# A nanobody against the Tn5 transposase dimerisation domain

An arginine projects from a helix of the target, bringing a positive charge to a surface otherwise rich in valine, isoleucine and aromatic side chains. The target is a Tn5 transposase dimerisation domain-containing protein from Flavobacteriaceae, and the binder is a 115-residue nanobody. All structures and effects described here come from computational prediction of the interface, and none is measured.

Target sequence: MEVVIKLFLMRFAYAEPELEISSKSCFTEEEEEFLEHQIEQLEGKTEKQKNPYKQKDLKRYVWVIARLGGWKGYESKRHPGITTLWIGLKYFKAAMEGWTISRNVSTR

Starting nanobody: QVQLQESGGGLVQAGGSLRLSCAVSGITISTYDMYWYRQAPGKQRELVAIIDDRGDTVYADSAKGRFTISRDNTKNTVYLQMDNLKPEDTAVYYCNASNFRGQYWGQGTQVTVSS

Predicted complex (target, then binder):
């Protein structure tokens, strides 16, 4: 159920562009830190290849989730669909577990 | 005013098939993501399948490979084809329509799979 709620919010985040949904509705501070790292890895050199959303806006991190699910970002003609977001969330969950383990070993 | 009416449930032997329908009135489903959920006695309601407004789909692991969600926007109806049914699929199946404006639920249809 919780994953389905996040999926709905992320779908809703792009379906209503004038509405800004807080990133905290879907992600913890630790998760946002990881997602910010992913943004740096996924962005290209041109402005069109960069994440166009500000911190605290859920759309910023939906961009990452969608990219993890295979969405092409700037090159895509459409907002990410439900399948892309579902796949991206699965990858994100696995990556987040690895990130948490690595940080706990490294930083303690 | 908005109604989601599920049908097509019933009693079926294990290995059999059923096709559920969810006929919608009062809204046009073309801008909605459509969901099937199920709830077995004593358990929490769980996702079965989603189909978005573009026709892209998501299936729960328990449904993948056996169930197919589809939509017909001209009939304002969503379907769940359930094949190779198992006793574990016994539940009340609910249709849901969701978008940024709100959500609507059906009343549910009983599916019973005998061993």
């Amino acid at each position: 159920m919780e994953v389905v709620i996040k999926l709905f919010l992320m779908r809703f985040a792009y379906a209503e562009p004038e509405l800004e949904i807080s990133s905290k509705s879907c992600f913890t501070e630790e998760e946002e830190e990881f997602l910010e790292h992913q943004i740096e890895q996924l962005e290209g050199k041109t402005e069109k290849q960069k994440n166009p959303y500000k911190q605290k806006d859920l759309k910023r991190y939906v961009w990452v989730i969608a990219r993890l699910g295979g969405w092409k970002g700037y090159e895509s003609k459409r907002h990410p669909g439900i399948t892309t977001l579902w796949i991206g969330l699965k990858y994100f969950k696995a990556a987040m577990e690895g990130w948490t383990i690595s940080r706990n070993v490294s930083t303690r | 005013q908005v109604q989601l009416q599920e049908s097509g449930g019933g009693l079926v032997q294990a290995g059999g098939s059923l096709r559920l329908s969810c006929a919608v009135s009062g809204i046009t489903i073309s801008t909605y993501d459509m969901y099937w959920y199920r709830q077995a006695p004593g358990k929490q309601r769980e996702l079965v399948a989603i189909i978005d407004d573009r026709g892209d789909t998501v299936y729960a692991d328990s449904a993948k490979g056996r169930f197919t969600i589809s939509r017909d926007n001209t009939k304002n109806t969503v379907y769940l084809q359930m094949d190779n049914l198992k006793p574990e699929d016994t539940a009340v199946y609910y249709c849901n329509a969701s978008n940024f404006r709100g959500q609507y639920w059906g009343q549910g249809t009983q599916v019973t799979v005998s061993s």

Numbering is sequential along each chain, with no antibody scheme. The arginine is the target's Arg11, which initially forms salt bridges with Asp33 and Asp53 of the binder. Among the binder's three recognition loops, CDR1 supplies Asp33, CDR2 covers the target's Ile82 and Trp86, and CDR3 lies against its Phe8 and Phe12. Each step makes one or two changes to the template, the best binder design up to that point, and is compared with it.

## The CDR2 loop

Step 1 changes arginine 54 to aspartate, and the predicted hold on the target becomes much looser. The binder's Arg54 sits near the target's Arg11 and Arg78, resting against the latter and hydrogen bonding to the backbone of His79. A negative charge might seem better suited here, yet the variant has no reliable placement. The long side chain may matter more than the charge repulsion.

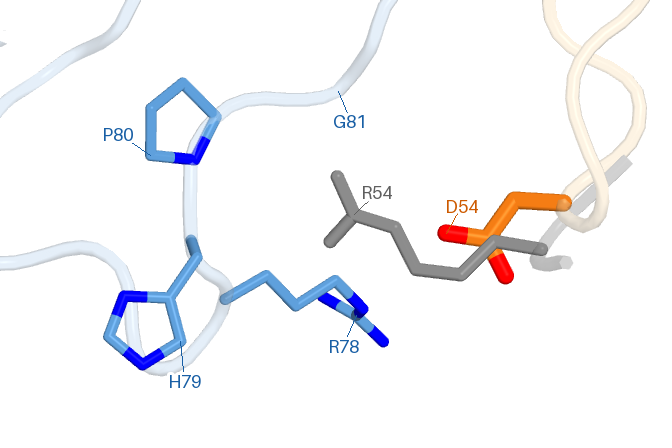
Arginine 54 to aspartate beside the target's Arg78, His79, Pro80 and Gly81, with the old side chain gray, the new one orange and target residues blue. Dashes in these pictures mark polar contacts in a single prediction; only those that persist from model to model count as bonds in the text.

In step 2, aspartate 56 to tyrosine is predicted to leave a far poorer binder. The aspartate only grazes the target's Gly81, Ile82 and Thr83, and the variant cannot be positioned with confidence. Such light contacts do not explain the loss, although a ring may crowd the CDR2 turn.

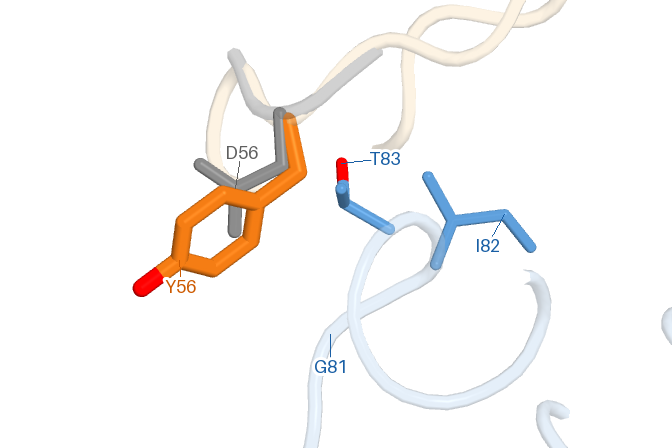
Aspartate 56 to tyrosine, laid onto the earlier pose, near the target's Gly81, Ile82 and Thr83.

Step 3 pairs aspartate 52 to phenylalanine with threonine 57 to glutamine, and the predicted effect is much weaker binding. The binder's Asp52 touches the target's Ile82 and hydrogen bonds to its backbone, while Thr57 bonds through its own backbone to the target's Thr83. No dependable complex emerges. Phenylalanine cannot make aspartate's hydrogen bond, but the changes are not separated.

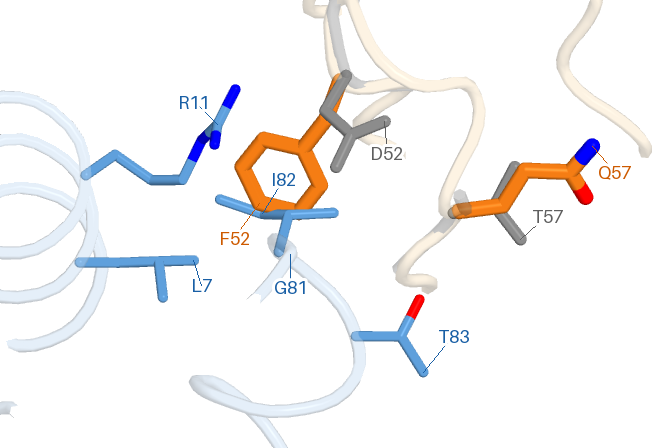
Aspartate 52 to phenylalanine and threonine 57 to glutamine, laid onto the earlier pose, near the target's Arg11, Ile82 and Thr83.

With aspartate 52 to glutamate and arginine 54 to tryptophan applied in step 4, binding is expected to be greatly reduced. Glutamate keeps the charge but extends it beyond aspartate's position by the target's Ile82, and tryptophan puts a rigid ring where a flexible chain met the target's Arg78. Either could account for the uncertain placement.

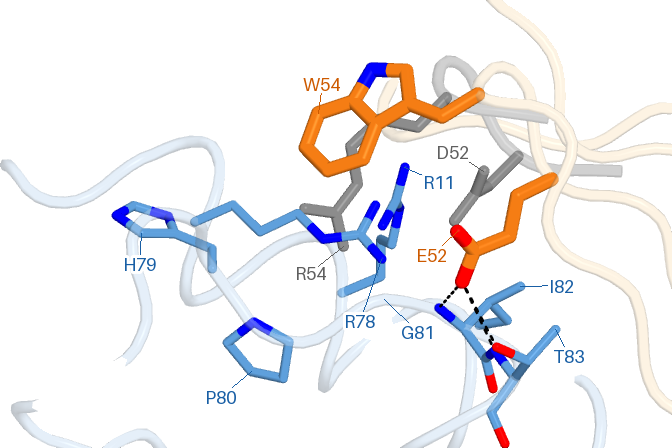
Aspartate 52 to glutamate and arginine 54 to tryptophan, with the target's Arg11 and Arg78 through Thr83.

Step 5 combines aspartate 53 to glycine with valine 58 to leucine, and the modelled grip is far looser. Glycine removes a salt bridge to the target's Arg11, while leucine enlarges a side chain seated against the target's Ile82 and Trp86. The variant finds no convincing orientation, and neither change can be singled out.

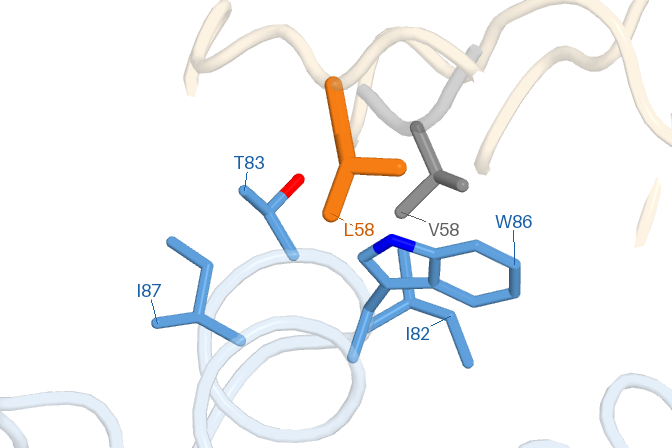
Valine 58 to leucine beside the target's Ile82, Thr83, Trp86 and Ile87.

In step 6, arginine 54 to proline is predicted to give a much poorer binder, again without a trustworthy complex. Proline lacks the reach to meet the target's Arg78 and restricts the loop backbone. As with aspartate, removing the positive charge apparently does not make up for losing the long side chain.

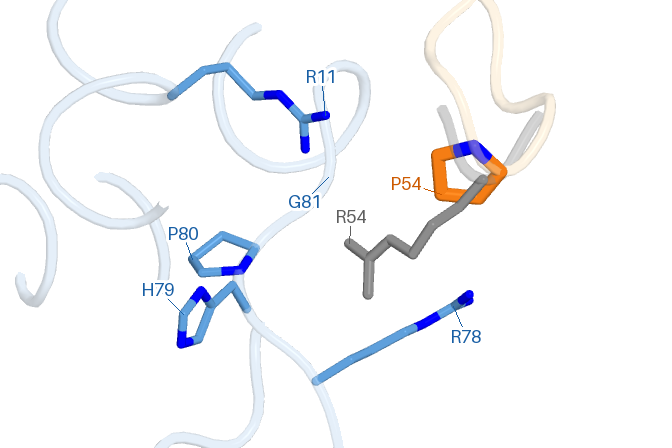
Arginine 54 to proline near the target's Arg11, Arg78 and His79.

Step 7 joins arginine 54 to proline with phenylalanine 100 to aspartate, and binding is computed to be far weaker. In CDR3, Phe100 lies against the target's Phe12, Ala15 and Glu16, a seemingly poor setting for an acid. However, proline alone already leaves the placement unresolved, so the aspartate's share is unknown.

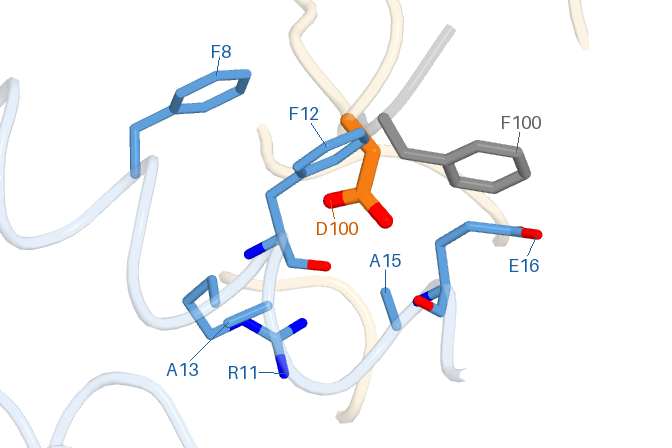
Phenylalanine 100 to aspartate, laid onto the earlier pose, near the target's Phe12, Ala15 and Glu16.

## CDR1 and the flanks of CDR2

With aspartate 33 to serine in step 8, modelled binding is much reduced. The binder's Asp33 both leans against the target's Arg11 and pairs with its charge. Serine yields no reliable complex, perhaps because it gives up the salt bridge and offers little packing surface in return.

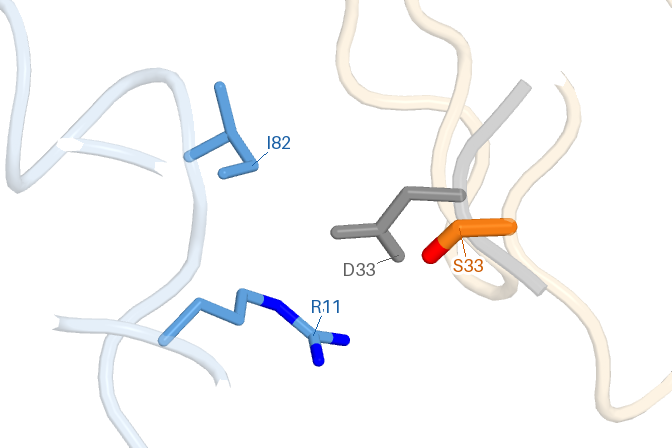
Aspartate 33 to serine near the target's Arg11 and Ile82.

Step 9 changes valine 58 to serine, and the predicted hold is much looser. Serine still meets the target's Trp86 but exchanges Ile82 for Thr83, and the nanobody shifts. The binder's Asp33 and Tyr35 now touch the target's Ile82, while Asp52 loses its contact and hydrogen bond there. The binder's Tyr37 replaces Leu47 against the target's Val4. Valine's nonpolar branch probably helps keep CDR2 in register.

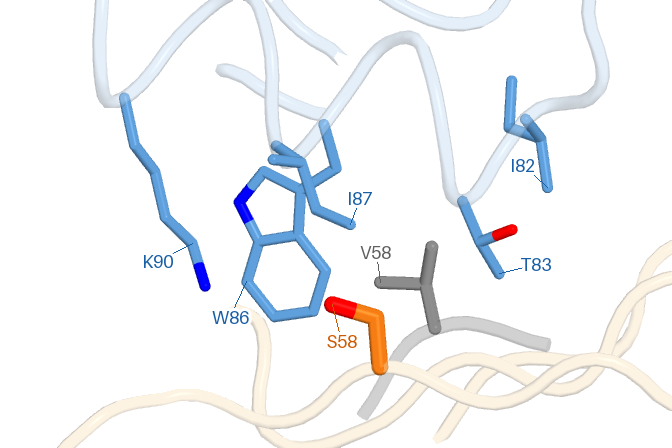
Valine 58 to serine beside the target's Ile82, Thr83, Trp86 and Lys90.

In step 10, threonine 57 to tryptophan is predicted to leave the binder essentially unchanged, and the template stays as it is. The hydrogen bond to the target's Thr83 persists. Because it comes from the binder's backbone, the side chain appears free to vary.

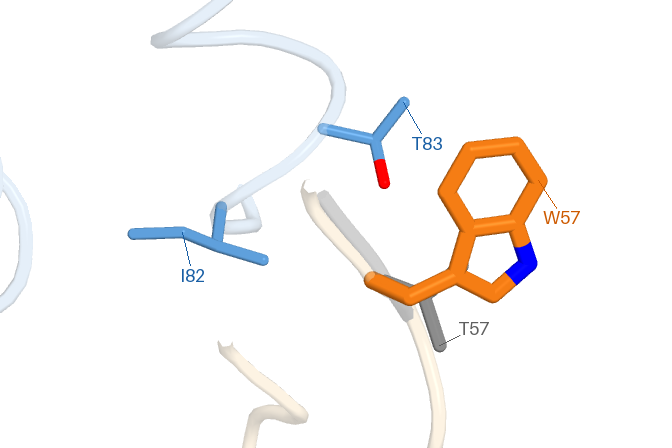
Threonine 57 to tryptophan next to the target's Ile82 and Thr83.

Step 11 pairs isoleucine 50 to tryptophan with phenylalanine 100 to aspartate, and the expected result is much weaker binding. The binder's Ile50 sits against the target's Ile82, where tryptophan may not fit, and aspartate removes the ring beside the target's Phe12. The complex is too uncertain to show which matters more.

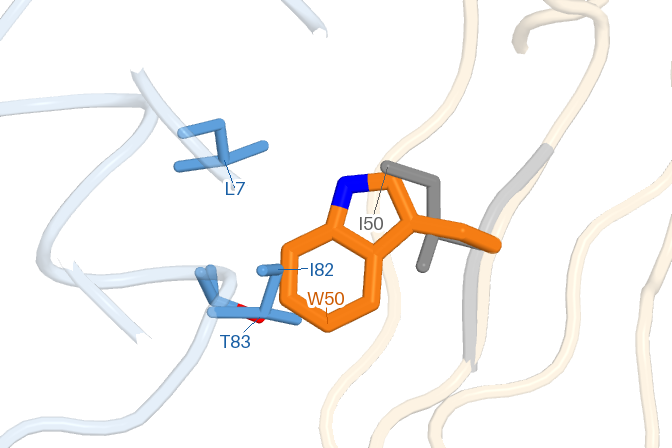
Isoleucine 50 to tryptophan, laid onto the earlier pose, near the target's Leu7, Ile82 and Thr83.

With aspartate 33 to asparagine in step 12, computed binding is sharply reduced, and no credible arrangement is found. Asparagine keeps aspartate's shape but cannot form its salt bridge with the target's Arg11. Like serine, it remains polar and probably adds nothing to compensate.

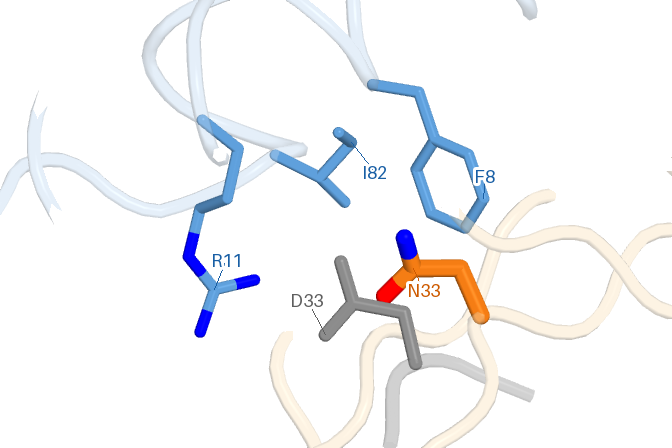
Aspartate 33 to asparagine near the target's Phe8, Arg11 and Ile82.

Step 13 changes aspartate 33 to leucine, and the predicted hold is tighter. Leucine also gives up the salt bridge, but it stays against the target's Arg11 and reaches Phe12, while the binder's Phe100 trades Phe12 for the target's Ile21. Arginine has a hydrocarbon stem, so nonpolar packing can plausibly replace the charge pair where a neutral polar group cannot. This variant becomes the template.

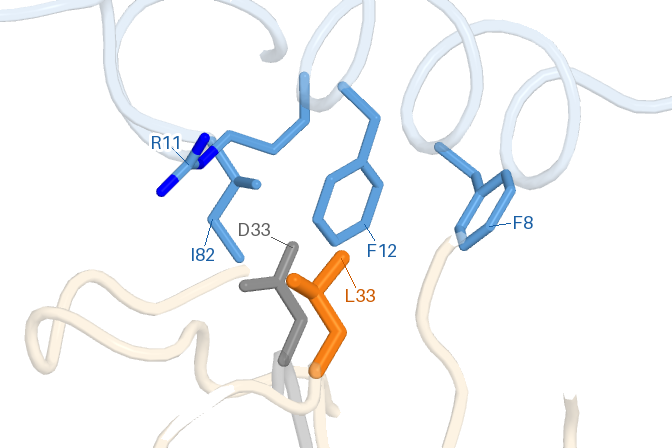
Aspartate 33 to leucine among the target's Phe8, Arg11, Phe12 and Ile82.

## CDR3 and positions 56 to 58

In step 14, asparagine 99 to tyrosine is predicted to leave a far poorer binder. The template's Asn99 rests against the target's Phe12, whereas tyrosine loses that contact and only brushes Phe8. The larger ring apparently cannot settle into the same place, despite its aromatic neighbours.

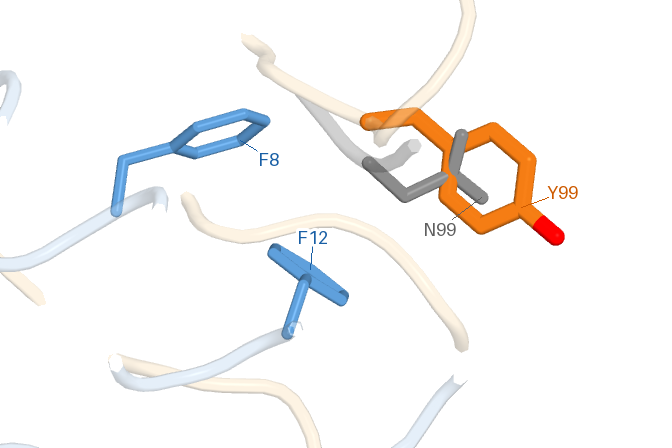
Asparagine 99 to tyrosine near the target's Phe8 and Phe12.

In step 15, valine 58 to tryptophan is predicted to give much weaker binding. Valine's contacts with the target's Ile82 and Trp86 give way to an unresolved complex. Together with the serine result, this suggests a space that needs a nonpolar side chain of modest size.

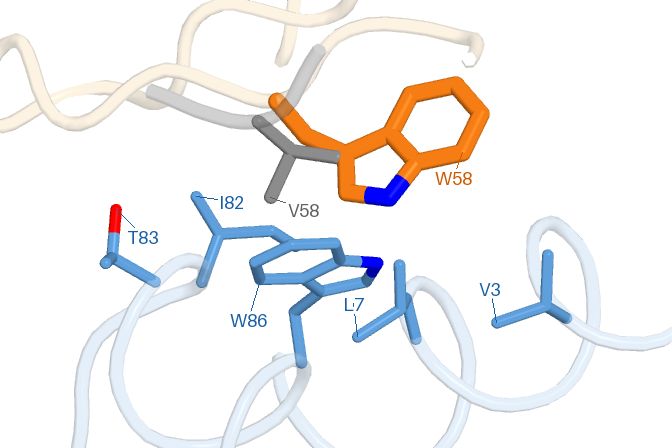
Valine 58 to tryptophan among the target's Val3, Leu7, Ile82 and Trp86.

With threonine 57 to leucine and serine 98 to leucine applied in step 16, binding is expected to be enhanced. Leu57 keeps the backbone bond to the target's Thr83. Where serine met only the target's Phe8, Leu98 also covers Val4 and Ile5, and the binder's framework Tyr37 gains contact with Val4 and a hydrogen bond to the target's Glu2. The binder's Leu33 and Asn99 lose the target's Phe12, and Arg54 loses its bond to the target's His79. Wider nonpolar coverage at position 98 is a plausible explanation, but neither change is tested alone. Both enter the template.

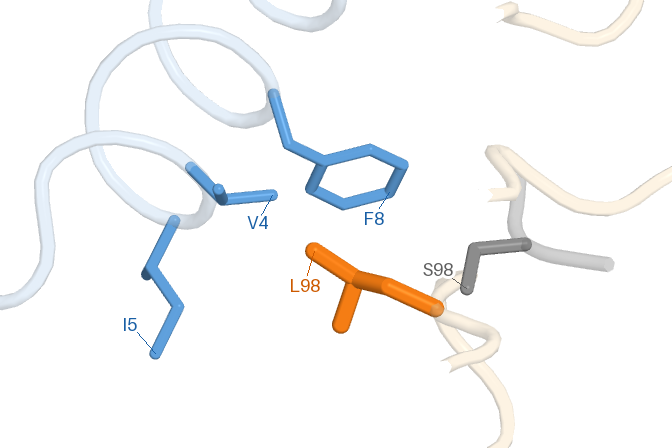
Serine 98 to leucine against the target's Val4, Ile5 and Phe8.

Step 17 changes leucine 98 to tyrosine, and the modelled grip is much looser. Tyrosine retains the target's Ile5 and Phe8 but loses Val4. A flat ring with a polar tip probably fits this patch less well than a branched aliphatic chain.

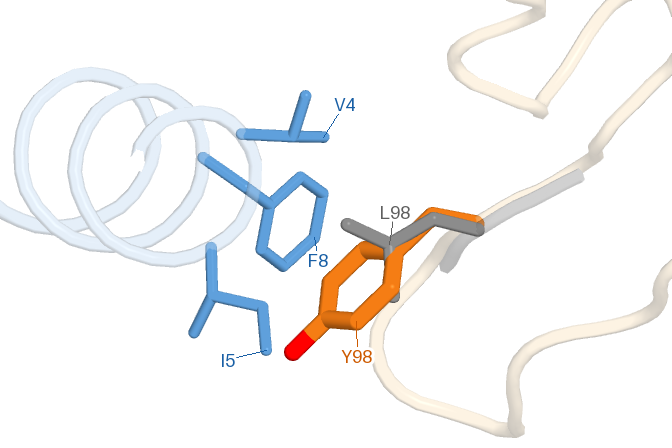
Leucine 98 to tyrosine beside the target's Val4, Ile5 and Phe8.

In step 18, aspartate 56 to asparagine together with asparagine 99 to aspartate is predicted to leave a poorer binder. The template's Asp56 now lies against the target's Ile82, which asparagine only skims, while position 99 grazes the target's Phe8 in either form. The binder's Leu33 gains the target's Ile82, but Tyr37 loses Glu2 and Arg54 loses its packing against Arg11. The interface seems to readjust, with neither change clearly responsible, and the template is kept.

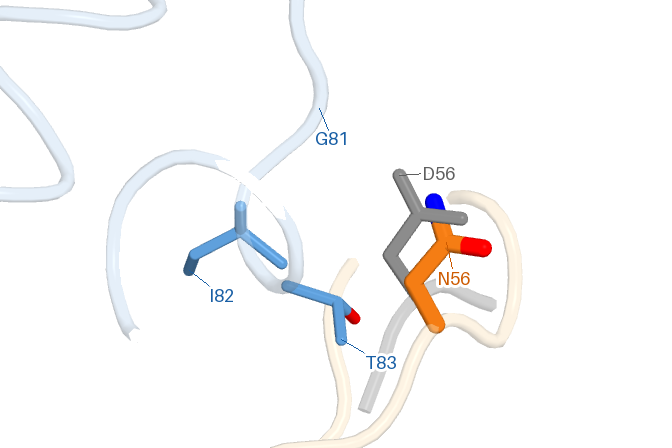
Aspartate 56 to asparagine near the target's Gly81, Ile82 and Thr83.

## The whole interface

The best design is that of step 16, carrying aspartate 33 to leucine, threonine 57 to leucine and serine 98 to leucine. Its interface is modelled with confidence, and it is predicted to bind far better than the starting nanobody.

Final nanobody: QVQLQESGGGLVQAGGSLRLSCAVSGITISTYLMYWYRQAPGKQRELVAIIDDRGDLVYADSAKGRFTISRDNTKNTVYLQMDNLKPEDTAVYYCNALNFRGQYWGQGTQVTVSS

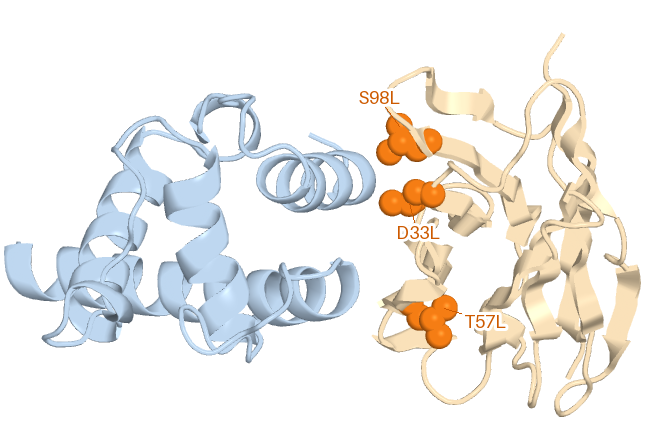
The final complex, with the target pale blue, the binder pale orange and side chains that differ from the start as orange spheres.

## What the target wants

The predictions favor close-fitting nonpolar cover on two patches. The target's Val4, Ile5 and Phe8 take the binder's Leu98, with Tyr35, Tyr37 and Ile50 also meeting Val4. The target's Ile82 takes Ile50, Asp52, Asp56 and Val58, while its adjoining Trp86 takes Val58 and Leu47.

Polar contacts surround these patches. The target's Arg11 pairs with the binder's Asp52 and Asp53, with Arg54 alongside despite its like charge. The target's Lys90 pairs with Asp61, and its Glu2 hydrogen bonds to Tyr37 and Gln103. The binder's position 57 holds the target's Thr83 through its backbone and accepts quite different side chains. At position 33 the predictions favor leucine, although it is not among the main contacts of the final model.

The predictions argue against serine or asparagine at binder position 33, aspartate or proline at 54, serine or tryptophan at 58, and tyrosine at 56, 98 or 99. Changes at 50, 52, 53 and 100 fare poorly but occur only in pairs, so the case for keeping those residues is less direct. Overall, the modelled target favors medium-sized aliphatic side chains over added aromatic bulk, with the charged CDR2 turn left intact.